User: The target is a bacterial tRNA-specific adenosine deaminase.

Target sequence: MVQNAGNSLAGQRDVHFMEMALEEARQAAREGEIPVGAVLVRDGQVLARDHNRREQDRDATAHAEFLVIRQACRLLRRWRLSDTTLYVTLEPCPMCAGAIWNARVGRLVYGAWDSAAGSCGSQFNLPAHPSLNFRTEVTAGVLEEECRKILQDFLKARR

Starting nanobody, numbered sequentially along its chain: QVQLQESGGGLVQPGGSLRLSCSASGSSGIFNGMGWYRQALGKQRELVANISINGFAAYIDSVKGRFTISRDNAKNMVYLQMNSLKPEDTAVYFCNARRALGGGIGDEEEYWGQGTQVTVSS

Folding the sequences together gives this model.
Amino acid sequence: MVQNAGNSLAGQRDVHFMEMALEEARQAAREGEIPVGAVLVRDGQVLARDHNRREQDRDATAHAEFLVIRQACRLLRRWRLSDTTLYVTLEPCPMCAGAIWNARVGRLVYGAWDSAAGSCGSQFNLPAHPSLNFRTEVTAGVLEEECRKILQDFLKARR
Amino acid sequence: QVQLQESGGGLVQPGGSLRLSCSASGSSGIFNGMGWYRQALGKQRELVANISINGFAAYIDSVKGRFTISRDNAKNMVYLQMNSLKPEDTAVYFCNARRALGGGIGDEEEYWGQGTQVTVSS
């Protein structure tokens, strides 16, 4: 089950931080990377922001979500991120959904669904899996069309 | 050719209900995701609800608890049951369907219907 928690004030903050994640996605596109961006926030402050770097880093795990989780853990000198919200422009894949659970990320907000491999409400719903001992709160569809369009435009340009 | 056709819109009083349907024709496969979007006069189109191939549904906050999305994969149909309708739900409702092409993240076909008008007015 996908948990949704929000009101008009939470919605405005979600839009603000998702727009920052979109800025990271645009940078990824300029670098020739699939345009996925992420921002990790605690108490209204950005702890880390980054984007997909798989091609330039030659690293299959260099997804936006994974990078910001690692950066935040180093910054805070701990592995638990239960007081944070992760904003990402595209629904996390199986690897990143697992990383979110491992890090105890308190809340996940994503824009576009990944119909093929999405693990937070499309192919799987890992955050809501009944056997896991921690549940990340999930809000989906924030700036969904903008997040999806940047991916579509990137693929069209590479035809 | 894939064609999406919505039906079930109309005029209803506040507190009333409507059920929207969308049929997809010209497809030999099941869509990975289907959804409903709406566009009120003078506003940008917004997501209302999404449903995955496996039946996982998501809604925007303003409709949660009042709207239910469902799909029938055998018939290539998606439905939106709209209860407790409010004047702010007045909009043209569009069906959307997406099918992954297998080329990686974001490599998908996307289709839109023509839209069906829903008007909530006393």
């Amino acid at each position: 089950m996908v948990q949704n928690a929000g009101n008009s004030l939470a919605g405005q903050r979600d839009v603000h931080f998702m727009e920052m994640a979109l800025e990271e996605a645009r940078q990824a596109a300029r670098e020739g990377e699939i345009p996925v961006g992420a921002v990790l926030v605690r108490d209204g402050q950005v702890l880390a922001r980054d984007h997909n770097r798989r091609e330039q880093d030659r690293d299959a795990t260099a997804h936006a979500e994974f990078l910001v989780i690692r950066q935040a853990c180093r910054l805070l000198r701990r592995w638990r991120l239960s007081d944070t919200t992760l904003y990402v422009t595209l629904e996390p894949c199986p690897m990143c959904a697992g990383a979110i659970w491992n890090a105890r990320v308190g809340r996940l907000v994503y824009g576009a669904w990944d119909s093929a491999a999405g693990s937070c409400g499309s192919q799987f719903n890992l955050p809501a899996h009944p056997s896991l001992n921690f549940r990340t709160e999930v809000t989906a569809g924030v700036l969904e069309e903008e997040c999806r369009k940047i991916l579509q435009d990137f693929l069209k340009a590479r035809r | 050719q894939v064609q999406l056709q919505e039906s079930g819109g109309g005029l209803v009083q506040p507190g009333g209900s409507l059920r929207l349907s969308c049929s997809a024709s010209g497809s030999s496969g099941i869509f990975n995701g289907m959804g409903w979007y709406r566009q009120a006069l003078g506003k940008q189109r917004e997501l209302v609800a999404n449903i995955s191939i496996n039946g996982f549904a998501a809604y925007i906050d303003s409709v949660k608890g009042r709207f239910t999305i469902s799909r029938d994969n055998a018939k290539n149909m998606v439905y939106l049951q709209m209860n407790s309708l409010k004047p702010e739900d007045t909009a043209v409702y569009f069906c959307n369907a997406r099918r992954a092409l297998g080329g990686g993240i974001g490599d998908e076909e996307e289709y839109w219907g023509q839209g069906t008008q829903v008007t909530v007015s006393s």

Model: Every structure and every gain or loss in binding here is a computed prediction, with no measurement to confirm it.

User: What does N50D/I105E do to the nanobody?

Model: It is predicted to be very harmful. In the parent, Asn50 in CDR2 rests against the target's Trp113, and Ile105 in CDR3 against its Leu90. The new design cannot be placed reliably, but acids plausibly make poor partners for these hydrophobic side chains.

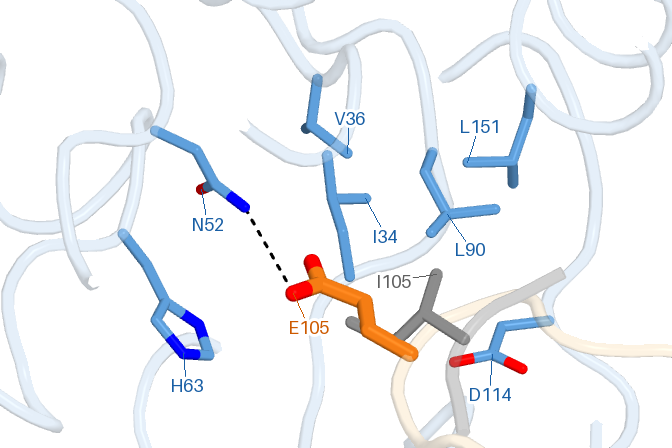
I105E near target Ile34, Leu90 and Asp114, with the old side chain gray, the new one orange and target residues blue. Here and below, any dashes link polar atoms that lie close in one sampled model; the text follows the consensus of the predictions, so the two can differ.

User: What about F56Q/I105V?

Model: The modelled interaction gets weaker. Phe56 in CDR2 lies across target Gly121, Phe124 and Asn125. Glutamine replaces its ring with a polar group, while valine shortens the side chain that meets target Leu90. Either could cost packing, though the new arrangement is uncertain.

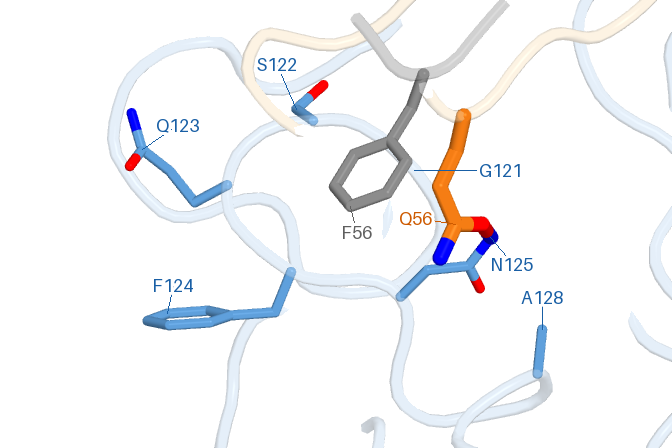
F56Q beside target Gly121, Phe124 and Asn125.

User: How does N50G/S52N fare?

Model: It is much less likely to bind, by the model, and has no dependable pose. Glycine removes the side chain touching target Trp113. Asparagine enlarges CDR2's Ser52, which hydrogen-bonds to the backbone of target Ser122, so crowding is another possible cause.

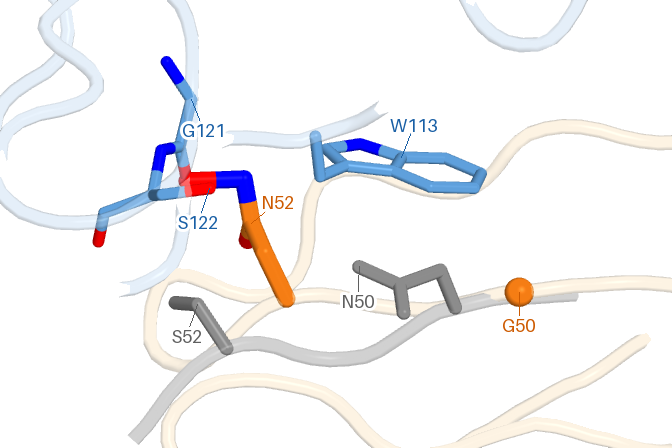
N50G/S52N with target Trp113, Gly121 and Ser122.

User: And I53S/E108P/E110D?

Model: This is predicted to diminish binding. The parent's Ile53 in CDR2 and Glu108 in CDR3 only graze the target, but Glu110 forms a salt bridge with target Arg148 and a hydrogen bond with Gln152. Aspartate may fall short of those partners, or proline may distort the loop; the structure is too uncertain to tell.

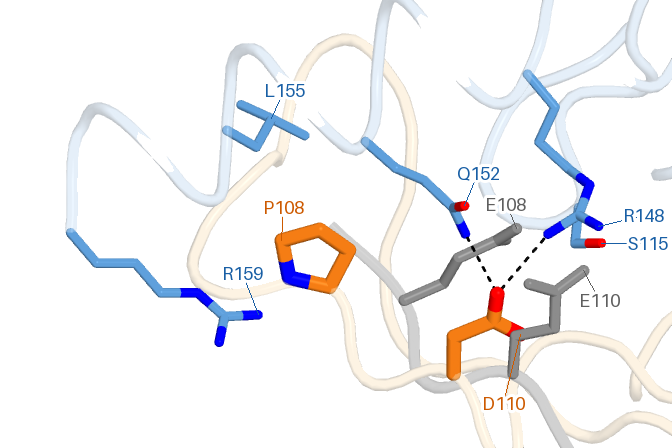
E108P/E110D near target Ser115, Arg148 and Gln152.

User: What happens with N32D/A57S?

Model: It is predicted to be helpful, and this design becomes the parent. Asp32 in CDR1 sits against target Ser115 just as asparagine does, and position 57 in CDR2 makes no lasting contact in either form. The contacts do not explain the gain.

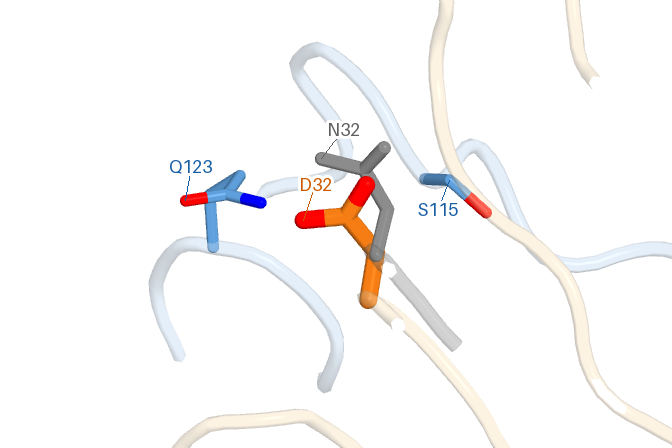
N32D beside target Ser115 and Gln123.

User: What does D32S/F56N do?

Model: The modelled interaction gets far weaker, leaving the binder's placement unclear. Serine alters the residue against target Ser115, and a small amide replaces the ring on target Gly121, Phe124 and Asn125. Lost hydrophobic packing is a reasonable guess, but the substitutions are not separated.

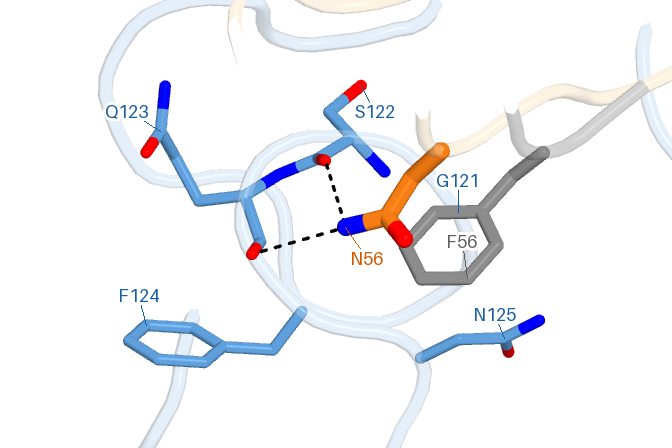
F56N with the target loop from Gly121 to Asn125.

User: How about Y59R/G106S?

Model: This pair is predicted to be very harmful. The parent's Tyr59 in CDR2 has no consistent target partner, and Gly106 in CDR3 merely brushes target Leu155. Such sparse contacts explain little, and no trustworthy pose emerges. Perhaps the loop needs glycine's flexibility.

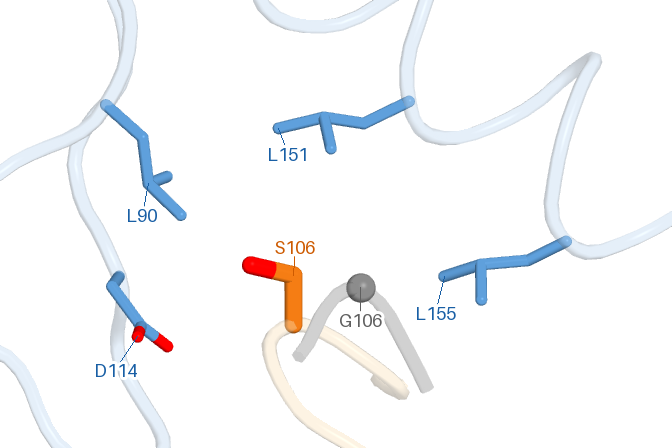
G106S near target Leu90, Leu151 and Leu155.

User: What comes of N50T/S52G?

Model: It is predicted to boost binding greatly, making this the new parent. Thr50 still meets target Trp113, while Gly52 only skims target Gly121 and Ser122. The binder shifts: framework Tyr37 gains a hydrogen bond to target Trp113, and Phe56 reaches target Gln123. In exchange, Asn54 loses its hydrogen bond to the Gln123 backbone, and framework Arg45 nears the target's similarly charged Arg148. Removing the side chain at 52 may let the surfaces settle together.

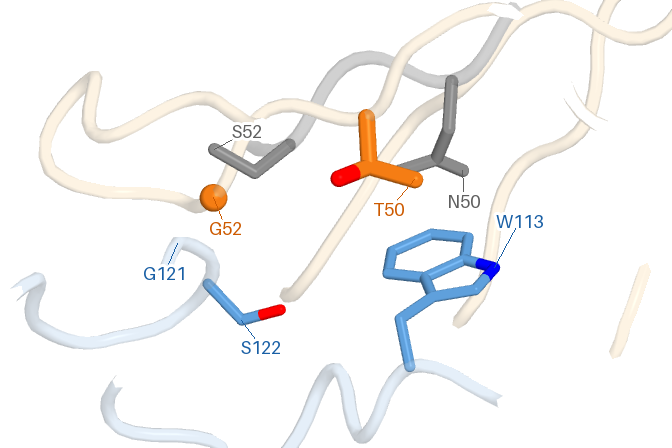
N50T/S52G with target Trp113, Gly121 and Ser122.

User: And T50N/G52N/S57A?

Model: By the model, that design is far less likely to bind. It restores the starting residues at 50 and 57, where the parent touches target Trp113 and makes a backbone hydrogen bond with target Gly121, respectively. It also adds bulk at 52, which could crowd target Gly121 and Ser122, although no reliable structure shows this.

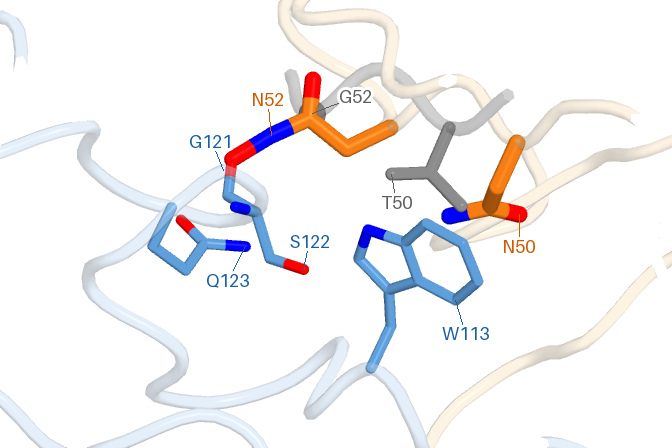
T50N/G52N near target Trp113, Gly121, Ser122 and Gln123.

User: What is the effect of F56I/R99L?

Model: It is predicted to diminish binding sharply, with the pose unresolved. Isoleucine might cover less of target Gly121, Gln123, Phe124 and Asn125 than Phe56 does. Arg99 in CDR3 has no stable target contact, but replacing it might reshape that loop. Neither substitution can be blamed alone.

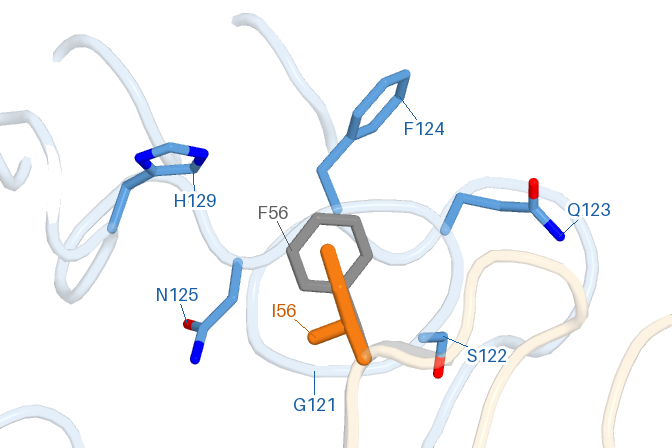
F56I laid onto the parent's pose, beside target Gly121 through Asn125.

User: How does D32G/R98S do?

Model: The modelled interaction gets much weaker. In the parent, Arg98 in CDR3 presses against target Trp113 and Ser115, hydrogen-bonds to the Trp113 backbone and forms a salt bridge with target Glu144, despite the target's positive Arg148 nearby. Serine probably cannot replace all that, and Gly32 removes another side chain from Ser115. Where this design would sit is unclear.

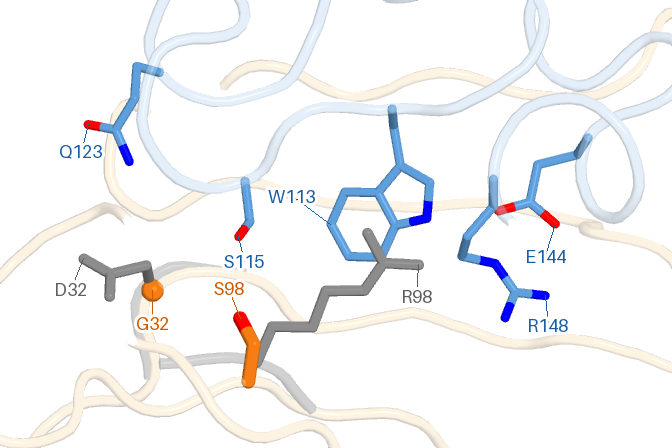
D32G/R98S laid onto the parent's pose, with target Trp113, Ser115 and Glu144.

User: What about T50N/S57A?

Model: It is predicted to be harmless but no better, so the parent stays. Asn50 keeps contact with target Trp113 and hydrogen-bonds to Ser122, while Ala57 retains the backbone bond to target Gly121. Elsewhere, a backbone bond to target Gln123 appears, while one to Ala140 and some packing disappear.

This design differs from T50N/G52N/S57A only at 52, which pins that large predicted loss on Asn52. It also suggests that glycine supplies most of the gain from N50T/S52G.

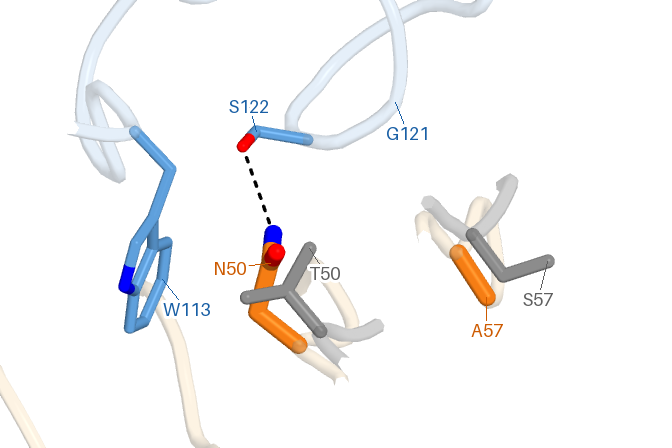
T50N/S57A with target Trp113, Gly121 and Ser122.

User: What does D32S/F56I/D107N do?

Model: The modelled interaction gets stronger, and all three substitutions carry forward. Ser32 stays against target Ser115, adding a hydrogen bond to it and a backbone bond to target Gln123. Ile56 fits against target Gly121, Ser122 and Phe124, and Asn107 in CDR3 now grazes target Leu155. Framework Trp112 gains contact with target Arg148, though backbone bonds to target Gly121 and Ala140 are lost and Glu108 approaches the target's acidic Asp114.

D32S and F56I each appear in a much poorer design earlier, so their effects may depend on the accompanying residues.

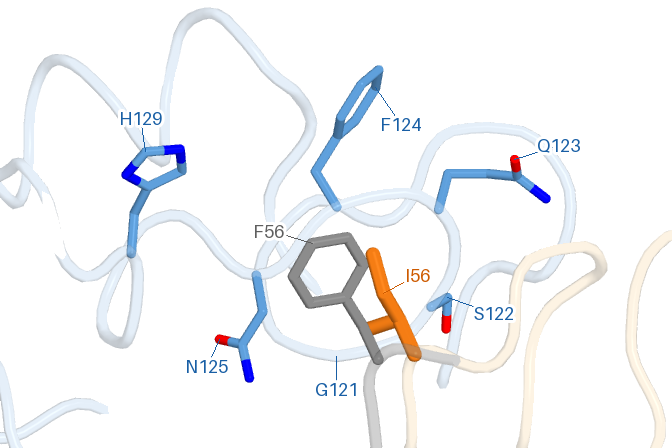
F56I beside target Gly121, Ser122 and Phe124.

User: And I56P/R98K?

Model: This is predicted to be harmful. Pro56 still covers the target loop around Phe124, and Ser57 regains its backbone bond to target Gly121. Lys98 keeps arginine's contacts with target Trp113 and Ser115 but loses the Glu144 salt bridge. Positive charge alone may be insufficient there, though proline could also contribute.

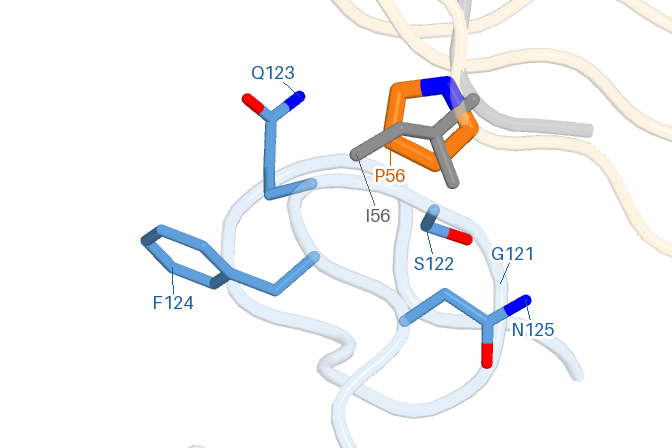
I56P with target Gly121 through Asn125.

User: How does I56Y/E108A fare?

Model: It is less likely to bind, by the model. Tyr56 spreads over target Gly121, Gln123, Phe124 and Asn125 but leaves Ser122. Ala108 removes a negative charge near target Asp114, along with a hydrogen bond to Ser115. Ser32 also loses its backbone bond to target Gln123, and Ile105 its contact with target Ile34. These losses may outweigh a new backbone bond from Gly106 to target Asp114.

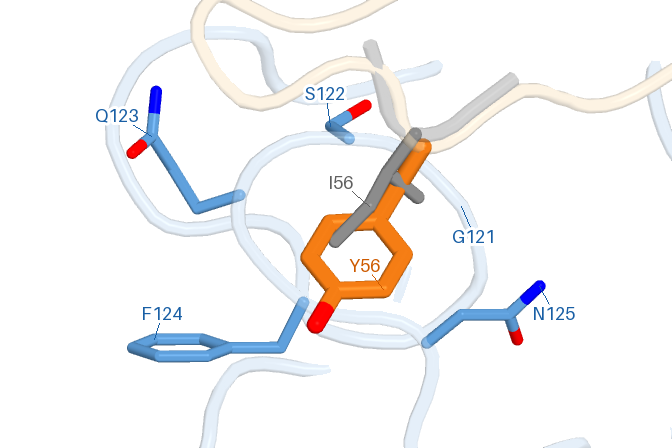
I56Y beside target Gly121, Gln123, Phe124 and Asn125.

User: What happens with I56R/S57N?

Model: It is predicted to diminish binding. Of isoleucine's target partners, Arg56 keeps only Phe124. Asn57 makes a backbone bond with target Gly121, and Ile105 moves from target Ile34 to Leu151. A long, charged side chain at 56 may fit this loop less snugly than a compact hydrophobic one.

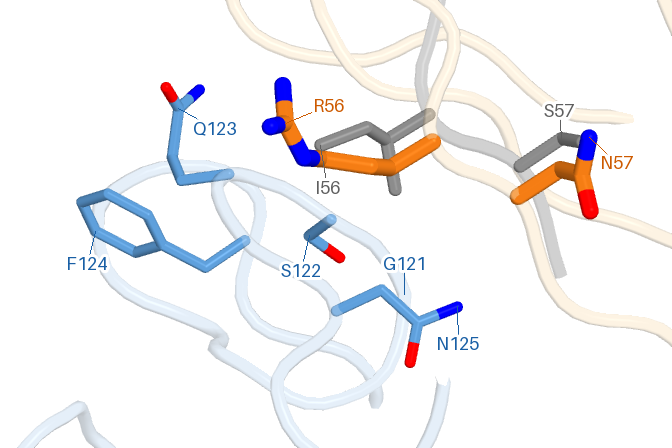
I56R/S57N near target Gly121, Ser122 and Phe124.

User: What about N96K/R98Y?

Model: The modelled interaction gets far weaker. Asn96 in CDR3 hardly reaches target Trp113, and lysine there puts a positive charge near target Arg148. Tyr98 lies against Trp113 and Arg148 and hydrogen-bonds to the latter, but lacks arginine's bonds to target Glu144 and the Trp113 backbone. Ser32 and Arg45 lose contacts too. The repulsion and lost contacts plausibly outweigh a new salt bridge from Glu108 to target Arg148.

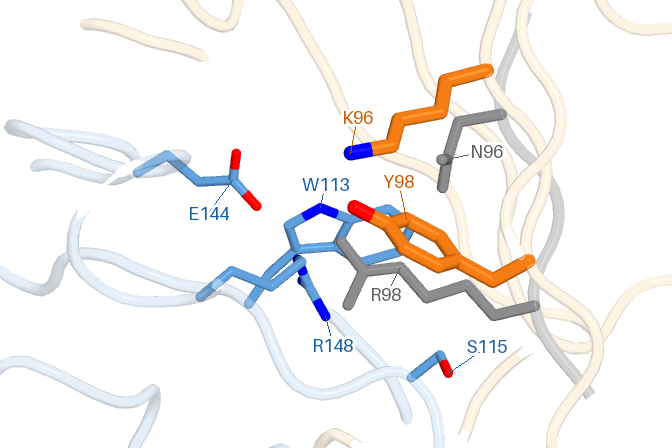
N96K/R98Y with target Trp113, Ser115, Glu144 and Arg148.

User: Which design is best overall?

Model: The one produced by D32S/F56I/D107N. Relative to the start it carries N32S/N50T/S52G/F56I/A57S/D107N. By the model it is far more likely to bind, and its interface is predicted with confidence.

Its sequence is: QVQLQESGGGLVQPGGSLRLSCSASGSSGIFSGMGWYRQALGKQRELVATIGINGISAYIDSVKGRFTISRDNAKNMVYLQMNSLKPEDTAVYFCNARRALGGGIGNEEEYWGQGTQVTVSS

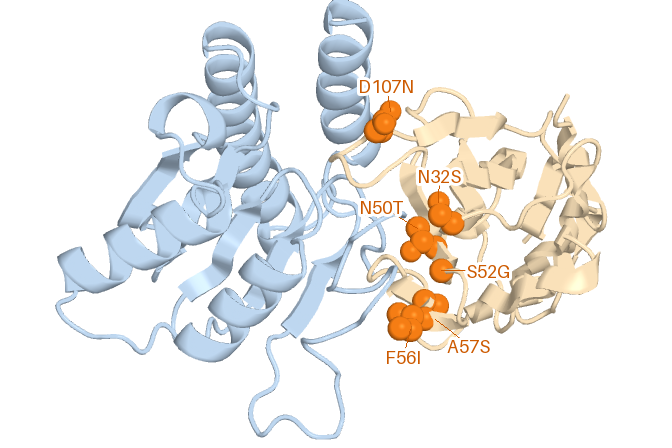
The whole final complex, with the target pale blue, the binder pale orange and side chains that differ from the start as orange spheres.

User: What does this target want from a binder?

Model: The predictions favor surrounding target Trp113 with the binder's Tyr37, Leu47, Arg98 and threonine or asparagine at 50. They also favor complementary charges along the target helix: binder Arg98 with Glu144, binder Arg45 with Glu145, and binder Glu110 with Arg148.

Against the target loop from Gly121 to Phe124, they favor glycine at binder position 52 and a hydrophobic side chain, isoleucine or phenylalanine, at 56. In the best design, the small, polar Ser32 hydrogen-bonds to target Ser115, and Ile105 provides hydrophobic contact with target Ile34.

The clearest thing to avoid in the binder is asparagine at 52. The predictions also disfavor designs that replace Arg98, put polar or charged residues at 56, add acids at 50 and 105, or place lysine at 96, although each of those lessons rests on substitutions made in combination.